# A nanobody against archaeal ribosomal protein L30e

The site on the archaeal 50S ribosomal protein L30e posed a mixed chemical problem. Across its helices, strands and loops, lysines, arginines and acidic residues lay beside hydrophobic side chains and accessible backbone. Any polar group a binder buried there would give up water and need a partner in return.

Target sequence: MDEARALKVAVDTGKVIFGIRRTKMAANEKKARLLVVASNCPDVELKSFRGVKVHAFRGTNAELGAACGVPFSVSALAVLDPGESNILSL

Starting nanobody (VHH): QVQLVESGGGLVRTGGSLRLSCAASGSTSGIKRYKWYRQAPGLQREWIATIIGRYNVGYASSVEGRFTGSRENEETVYLYLNNLEPEDTAVYYCEVDDEDTLEDYWGQGTQVTVSS

Folding the sequences together gives this model.
């Protein structure tokens, strides 16, 4: 519950980038402070990405999308600015 | 580069309504997210609403039920302000993140003044 709430607040008040390609871009440009990866994310590079903290979300991309409060599936996301959330404490 | 222009502010009495607009121009293809903020004199900037794609995904509790965001197309969002109170007096800003370049853009703001 705290995880899903933190994600929602980060999406609302901070900067969160959705999608595998954009998450890699943000991480490679050293702008991401946290990566969150769904359990069924097909990209192996993100799961083992070095240089940025990676949180393995225990749910599917559908559940990660729901936790973020968006109506689409999210396989991966990057947090660039936590806003008012405590998402970086994961 | 993206340019944002807010408009629709003005002077209204308590209980009144306004519609604010945020119009984006320039290289807008990467814009997927609009946010509304406000800043009253002497206070820190306050997040109001977030629109991702065509969806309103969040509102600050201070405005929920009274304010409604709407995205009309890829370059234009509205914020409908209803049942306005004097504490809603502020400069209202829109902000976008370009998800292809990771750049932020802010408008210059539009003044909303609510008289008692």
């Amino acid at each position: 519950m705290d995880e899903a709430r933190a994600l929602k607040v980060a999406v609302d008040t901070g900067k969160v980038i959705f999608g595998i390609r954009r998450t890699k871009m943000a991480a490679n440009e050293k702008k991401a402070r946290l990566l969150v990866v769904a359990s069924n994310c097909p990209d192996v590079e993100l799961k083992s990405f070095r240089g940025v903290k990676v949180h393995a979300f225990r749910g599917t991309n559908a559940e990660l999308g729901a936790a973020c409060g968006v109506p689409f599936s999210v396989s991966a996301l990057a947090v660039l600015d936590p806003g008012e959330s405590n998402i970086l404490s994961l | 580069q993206v340019q944002l222009v807010e408009s629709g502010g003005g002077l209204v009495r308590t209980g009144g309504s306004l519609r604010l607009s945020c119009a984006a121009s320039g290289s807008t293809s990467g814009i997927k997210r609009y946010k509304w903020y406000r800043q009253a004199p002497g206070l820190q900037r306050e997040w109001i609403a977030t629109i991702i794609g065509r969806y309103n995904v969040g509102y600050a509790s201070s405005v929920e039920g009274r304010f409604t965001g709407s995205r009309e197309n890829e370059e234009t969002v509205y914020l409908y302000l209803n049942n306005l109170e004097p504490e809603d007096t502020a400069v209202y800003y829109c902000e976008v993140d370009d998800e292809d370049t990771l750049e932020d853009y802010w408008g210059q703001g539009t003044q909303v003044t609510v008289s008692s």

Residues are numbered sequentially along each chain, not by an antibody scheme, and all mutations were in the nanobody. Every structure and every gain, loss or tie described here was computed, not measured. Each trial was compared with the working design, the best one up to that point.

## Trial 1: p.Tyr55Ile and p.Asp104Lys

Together, p.Tyr55Ile and p.Asp104Lys were predicted to weaken binding greatly. Tyr55 in CDR2 had made no consistent contact, whereas Asp104 in CDR3 had packed and formed a salt bridge with target Lys15. The variant could not be placed reliably. Setting lysine against lysine was a plausible cause, though the mutations were not separated.

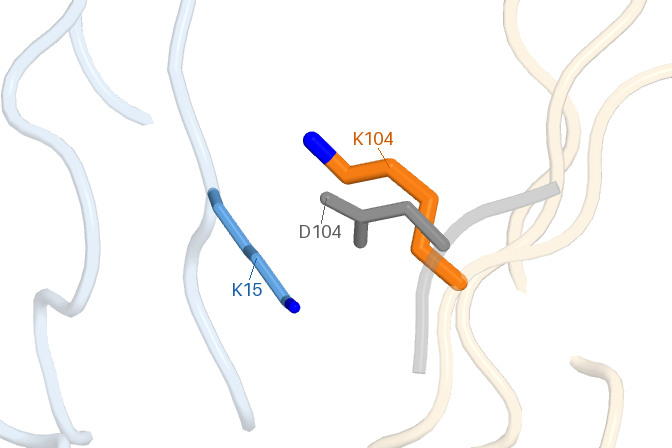
The p.Asp104Lys site beside target Lys15, with the old side chain gray, the new one orange and target residues blue. These views use one predicted model apiece and draw its polar contacts as dashes; the description keeps to bonds found in a majority of the models.

## Trial 2: p.Leu102Ile

With p.Leu102Ile, computed binding went down sharply. Leu102 in CDR3 had nestled among target Ile17, Met25, Ala26 and Lys31, where a strand met a helix, but the isoleucine variant had no dependable pose. Isoleucine is just as hydrophobic, so its shorter reach or its branch next to the backbone was probably responsible.

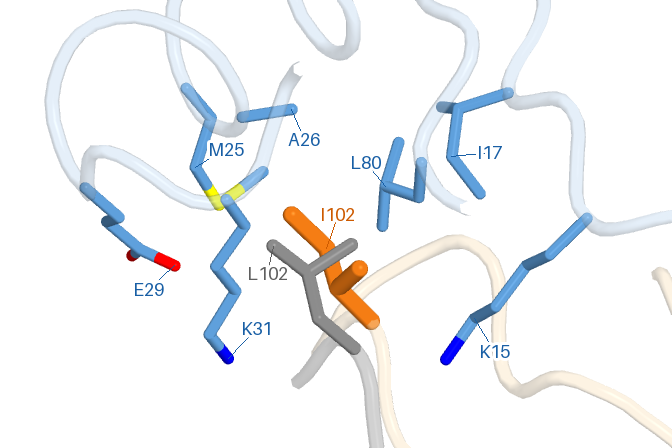
The p.Leu102Ile site with target Ile17, Met25, Ala26 and Lys31.

## Trial 3: p.Thr101Arg

The p.Thr101Arg variant was a poorer predicted binder. Thr101 in CDR3 had only grazed target Lys31, and with arginine the binding mode became uncertain. So marginal a contact explained little, though added positive charge may have been unwelcome near this basic surface.

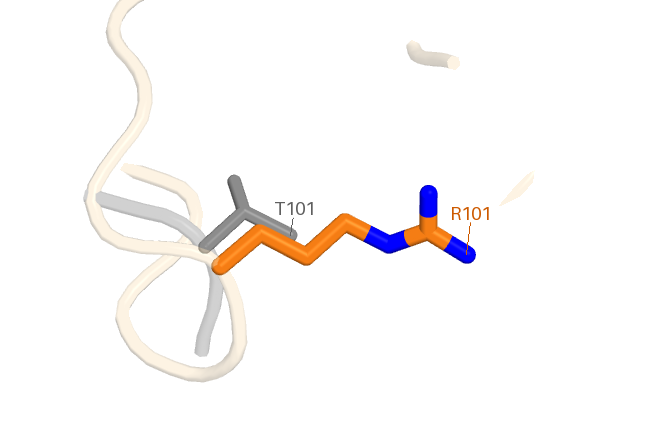
The p.Thr101Arg site, with no target residue close enough to draw.

## Trial 4: p.Leu102Ala

The p.Leu102Ala variant was expected to be a much weaker binder, and no convincing complex emerged. A lone methyl group could hardly span target Ile17, Met25, Ala26 and Lys31 as leucine had, so it presumably left that hollow underfilled.

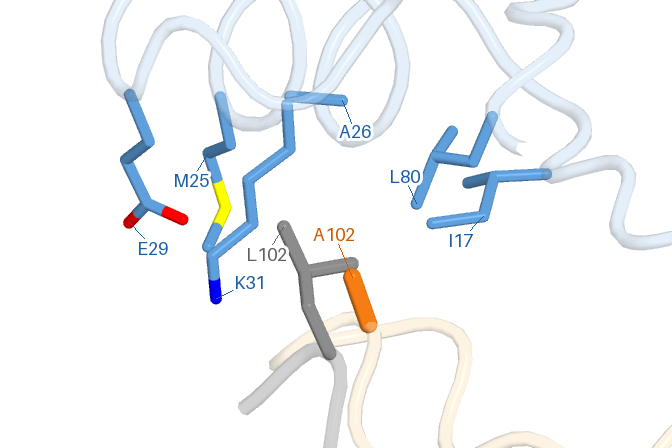
The p.Leu102Ala site with target Ile17, Met25, Ala26 and Lys31.

## Trial 5: p.Gly58Asp and p.Glu99Leu

Combining p.Gly58Asp with p.Glu99Leu gave a far poorer predicted binder. Gly58 in CDR2 had brushed target Lys8 and Asp12, and Glu99 in CDR3 had rested on target Ile17. The new pose was too uncertain to interpret. Aspartate may have clashed with Asp12, or leucine may have removed a useful charge near target Arg22.

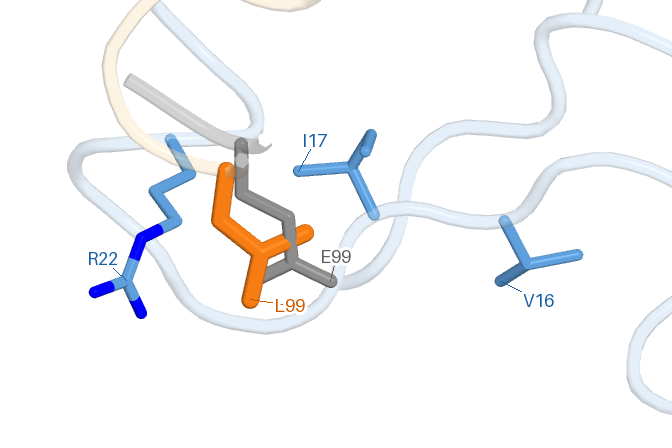
The p.Glu99Leu site with target Val16, Ile17 and Arg22.

## Trial 6: p.Tyr55Leu

The p.Tyr55Leu variant was predicted to bind better and became the working design. Neither tyrosine nor leucine at this CDR2 position touched the target consistently, so the contacts did not explain the gain. An indirect effect on the loop's shape was possible.

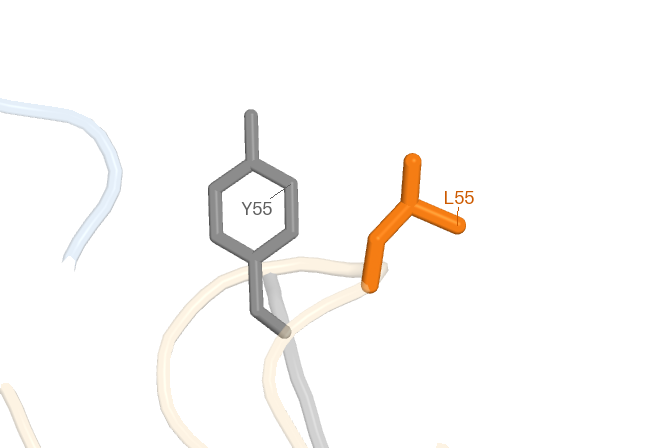
The p.Tyr55Leu site, with the old binder laid onto the new pose and no target residue close enough to draw.

## Trial 7: p.Asp97Gly and p.Asp100Ser

When p.Asp97Gly and p.Asp100Ser were made together, computed binding fell steeply. In CDR3, Asp97 had lain against target Lys15, and Asp100 had formed salt bridges with target Arg21 and Arg22. The variant found no reliable placement. Serine could not replace that charge pairing, and glycine may have loosened the loop, but their shares were unknown.

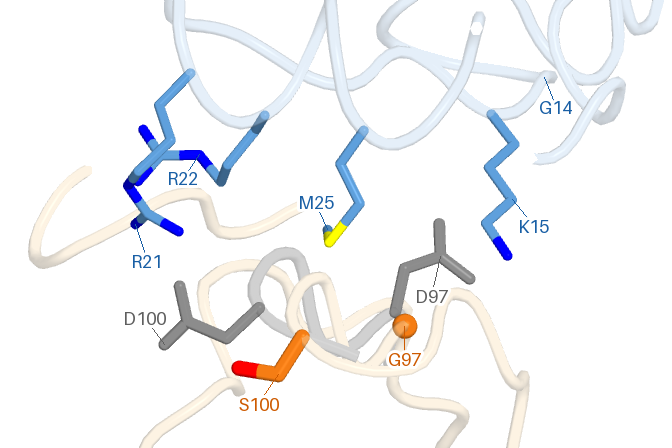
The p.Asp97Gly and p.Asp100Ser sites with target Lys15, Arg21 and Arg22.

## Trial 8: p.Arg33Leu

The p.Arg33Leu variant was expected to be a stronger binder and was carried forward. Arg33 in CDR1 had hydrogen-bonded to the backbone of target Val11 and Val16. Leucine only skimmed target Val11 and Phe18, while nanobody Lys35 gained a hydrogen bond to the Val11 backbone. A neutral side chain apparently suited this hydrophobic patch, with the lysine taking over some of the polar work.

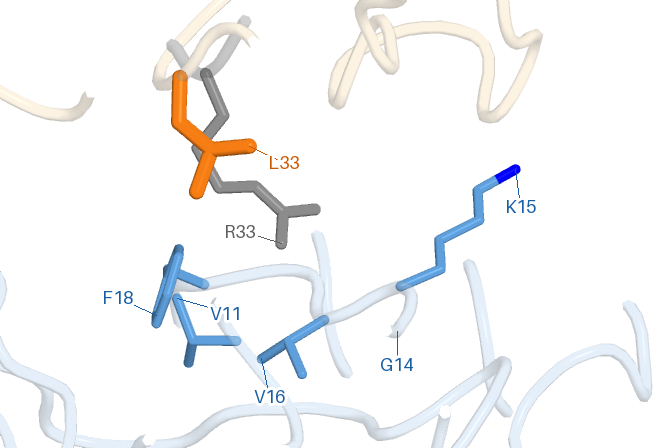
The p.Arg33Leu site with target Val11, Val16 and Phe18.

## Trial 9: p.Thr50Phe

Introducing p.Thr50Phe was predicted to weaken binding severely. Thr50 in CDR2 had packed against target Asp12 and hydrogen-bonded to its backbone, whereas the variant lacked a trustworthy pose. The ring was probably too bulky to sit so close to the target helix.

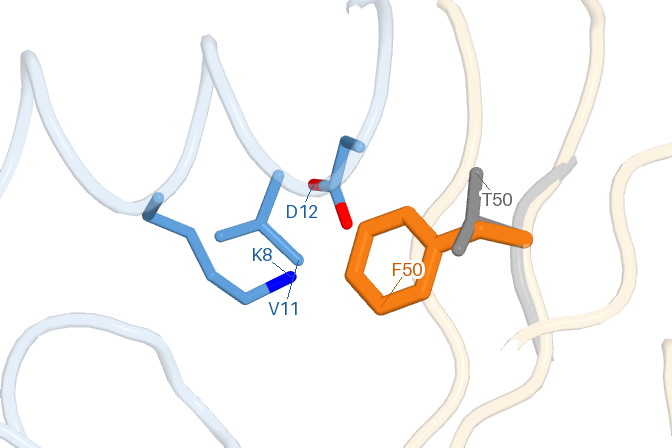
The p.Thr50Phe site with target Lys8, Val11 and Asp12, the variant laid onto the earlier design's pose.

## Trial 10: p.Lys32Arg and p.Asp97Leu

With p.Lys32Arg and p.Asp97Leu, computed binding went up, and both entered the working design. In CDR1, Arg32 kept the lysine's packing on target Phe72 and added packing and a backbone hydrogen bond at target Phe18, though it remained near the like-charged Arg22. Leu97 extended the aspartate's contact with target Lys15 to Ile17.

Nanobody Leu33 also settled onto Phe18, and Asp104 regained its packing and salt bridge with Lys15, while the backbone of nanobody Leu102 lost a hydrogen bond to that lysine. Fuller coverage of the target strand was a likely reason for the gain, but neither mutation could be credited alone.

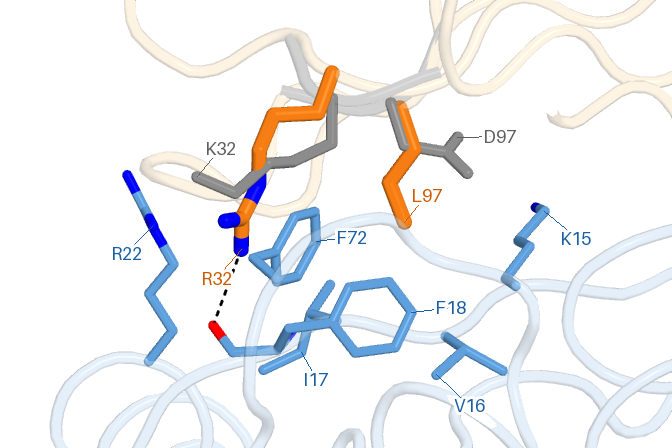
The p.Lys32Arg and p.Asp97Leu sites with target Lys15, Ile17, Phe18, Arg22 and Phe72.

## Trial 11: p.Leu33Lys and p.Asp104Asn

The variant carrying p.Leu33Lys and p.Asp104Asn was predicted to bind far worse. Lys33 traded packing on target Phe18 for a hydrogen bond to the target Val16 backbone. Asn104 still packed on target Lys15, but its salt bridge became a hydrogen bond. Nanobody Leu97 lost hold of Lys15 and Ile17, although Asn56 gained packing on target Gly69. The new hydrogen bonds seemingly did not repay the lost packing and charge pairing, and either mutation could have dominated.

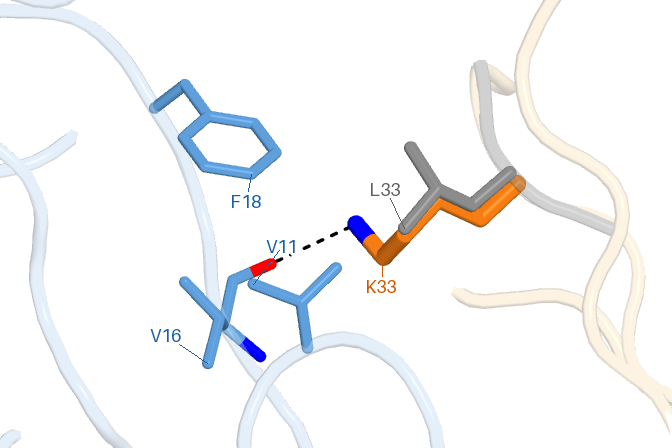
The p.Leu33Lys site with target Val11, Val16 and Phe18.

## Trial 12: p.Leu97Trp and p.Asp100Val

Pairing p.Leu97Trp with p.Asp100Val lowered computed binding. Tryptophan reached beyond target Lys15 and Ile17 to Val16 and Leu80, but valine forfeited the salt bridges to target Arg21 and Arg22, scarcely meeting the latter. Nanobody Glu99 switched from packing on Arg22 to a salt bridge with it, while Leu33 left target Phe18 and Leu102 left target Met25. The lost charge, crowding by the ring, or both may have outweighed the broader contact.

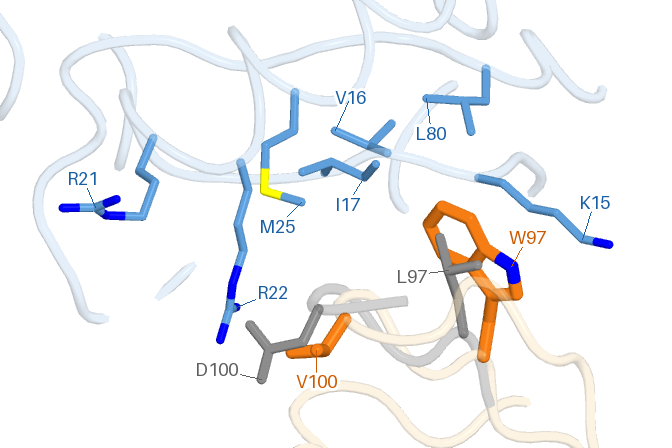
The p.Leu97Trp and p.Asp100Val sites with target Lys15, Ile17, Arg21, Arg22 and Leu80.

## Trial 13: p.Leu33Arg

The reversion p.Leu33Arg made a much poorer predicted binder. Arginine gave up the packing on target Phe18 and only glanced off target Gly14 and Lys15. Hydrogen bonds to the target backbone also disappeared, from nanobody Lys35 to Val11 and from Glu99 to Phe18. With trials 8 and 11, this suggested that a long cation fitted here less well than leucine.

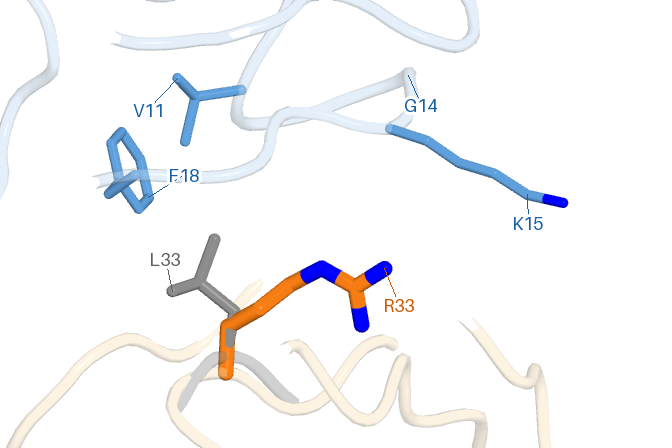
The p.Leu33Arg site with target Val11, Gly14, Lys15 and Phe18.

## Trial 14: p.Leu102Tyr

With p.Leu102Tyr, computed binding was essentially unchanged, and leucine stayed. Tyrosine kept the packing on target Ile17, Ala26, Lys31 and Leu80, exchanged Met25 for Glu29, and hydrogen-bonded to the Ala26 backbone. Given the earlier isoleucine and alanine results, the hollow seemed to favor side chains that reached well into it and branched farther from the backbone.

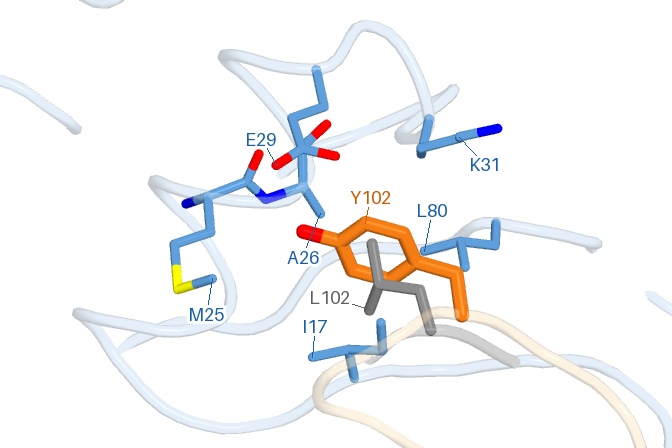
The p.Leu102Tyr site with target Ile17, Met25, Ala26, Glu29, Lys31 and Leu80.

## Trial 15: p.Thr50Ile

The p.Thr50Ile variant was predicted to bind about equally well and was not adopted. Isoleucine lost the hydrogen bond to the target Asp12 backbone but packed on both Asp12 and Val11. Nanobody Lys35 gained packing on Asp12, and Ile52 on target Pro71. Added packing apparently offset the missing bond, so the hydroxyl looked dispensable.

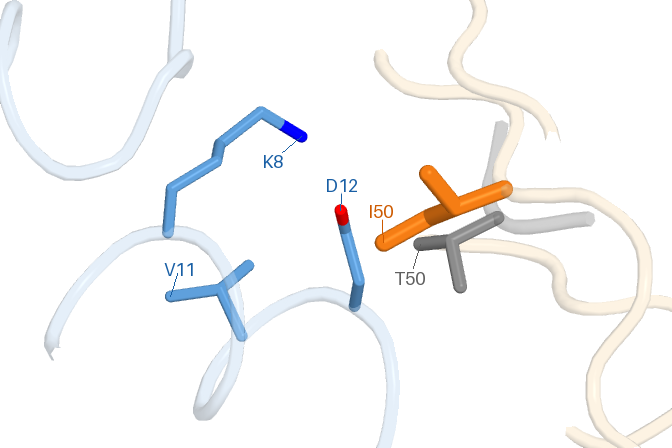
The p.Thr50Ile site with target Lys8, Val11 and Asp12.

## Trial 16: p.Thr50Phe

Retried on the current working design, p.Thr50Phe was again expected to give a much weaker binder. The ring packed on target Asp12 without threonine's hydrogen bond, and the nanobody shifted. Its Leu33 came off target Phe18, Ile52 came off target Val70, and Asn56 lost its hydrogen bond to the target Gly69 backbone. Since isoleucine had been tolerated, bulk was the likelier cause.

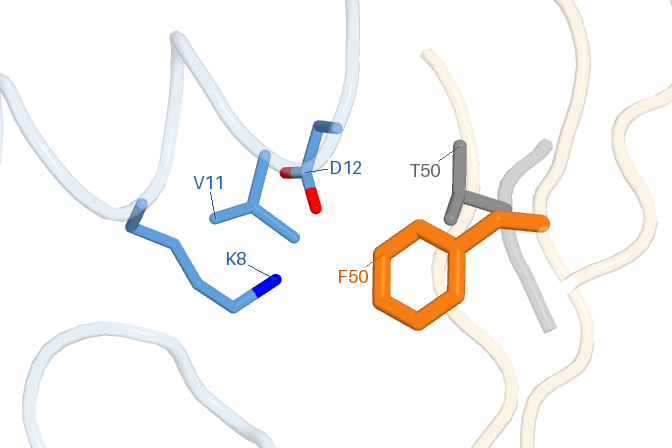
The p.Thr50Phe site with target Lys8, Val11 and Asp12.

## Trial 17: p.Ile52Ser

The p.Ile52Ser mutation left predicted binding about level and was not kept. Like isoleucine, serine at this CDR2 position packed on target Val70, and it added a hydrogen bond to the target Gly69 backbone. Nanobody Asn56 gained packing on target Pro71, and Lys35 on target Asp12. Nanobody Thr50 exchanged its packing and backbone bond at Asp12 for a different hydrogen bond to that residue. These changes seemed to cancel.

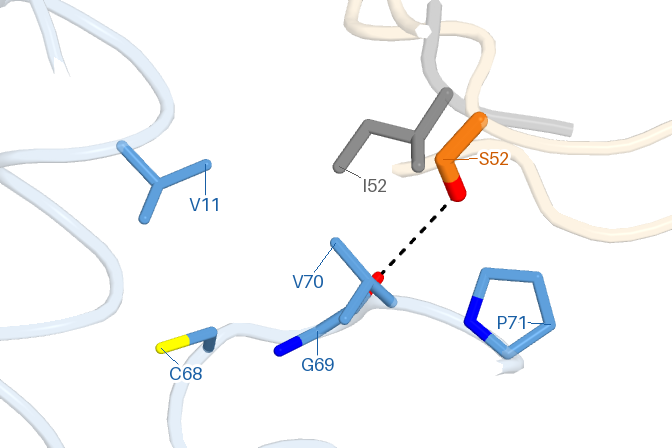
The p.Ile52Ser site with target Gly69, Val70 and Pro71.

## The final design

The best design was the one reached in trial 10, carrying p.Lys32Arg, p.Arg33Leu, p.Tyr55Leu and p.Asp97Leu. It was predicted to bind far better than the starting nanobody, with a confidently modelled interface.

Final sequence: QVQLVESGGGLVRTGGSLRLSCAASGSTSGIRLYKWYRQAPGLQREWIATIIGRLNVGYASSVEGRFTGSRENEETVYLYLNNLEPEDTAVYYCEVLDEDTLEDYWGQGTQVTVSS

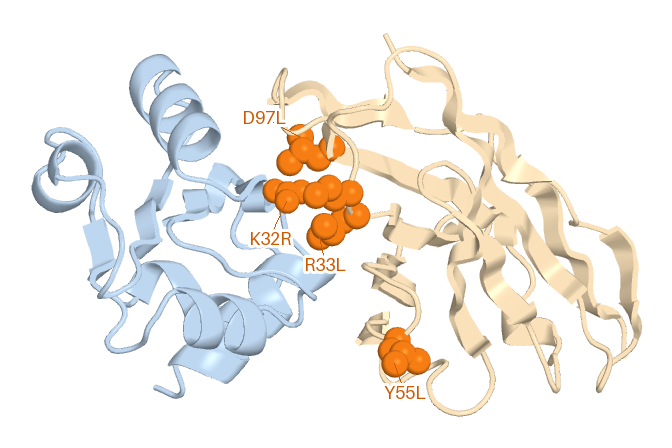
The final complex, with the target pale blue, the binder pale orange and side chains that differ from the start as orange spheres.

## What this target wanted from a binder

The predictions favored hydrophobic cover over the target strand and its neighboring helix: nanobody Leu33 on Phe18, Leu97 on Lys15 and Ile17, and leucine or tyrosine at 102 in the hollow around Ile17 and Ala26. Nanobody Arg32 added packing on Phe18 and Phe72, although its benefit was seen only together with Leu97. Leucine at 55 was favored without a visible contact.

Acidic CDR3 residues complemented the target's charges, with Asp100 facing Arg21 and Arg22 and Asp104 facing Lys15. Every variant lacking either aspartate was a poorer predicted binder, though each carried another mutation too. Nanobody Lys35, framework Trp47 and Thr50 held the target backbone around Asp12, while Asn56 and either isoleucine or serine at 52 met the target loop at Gly69 and Val70. Position 50 suited a compact side chain, threonine or isoleucine.

The predictions argued against phenylalanine at 50, alanine or isoleucine at 102, and arginine at 33 or 101. They also suggested caution about trading established packing or salt bridges for new hydrogen bonds.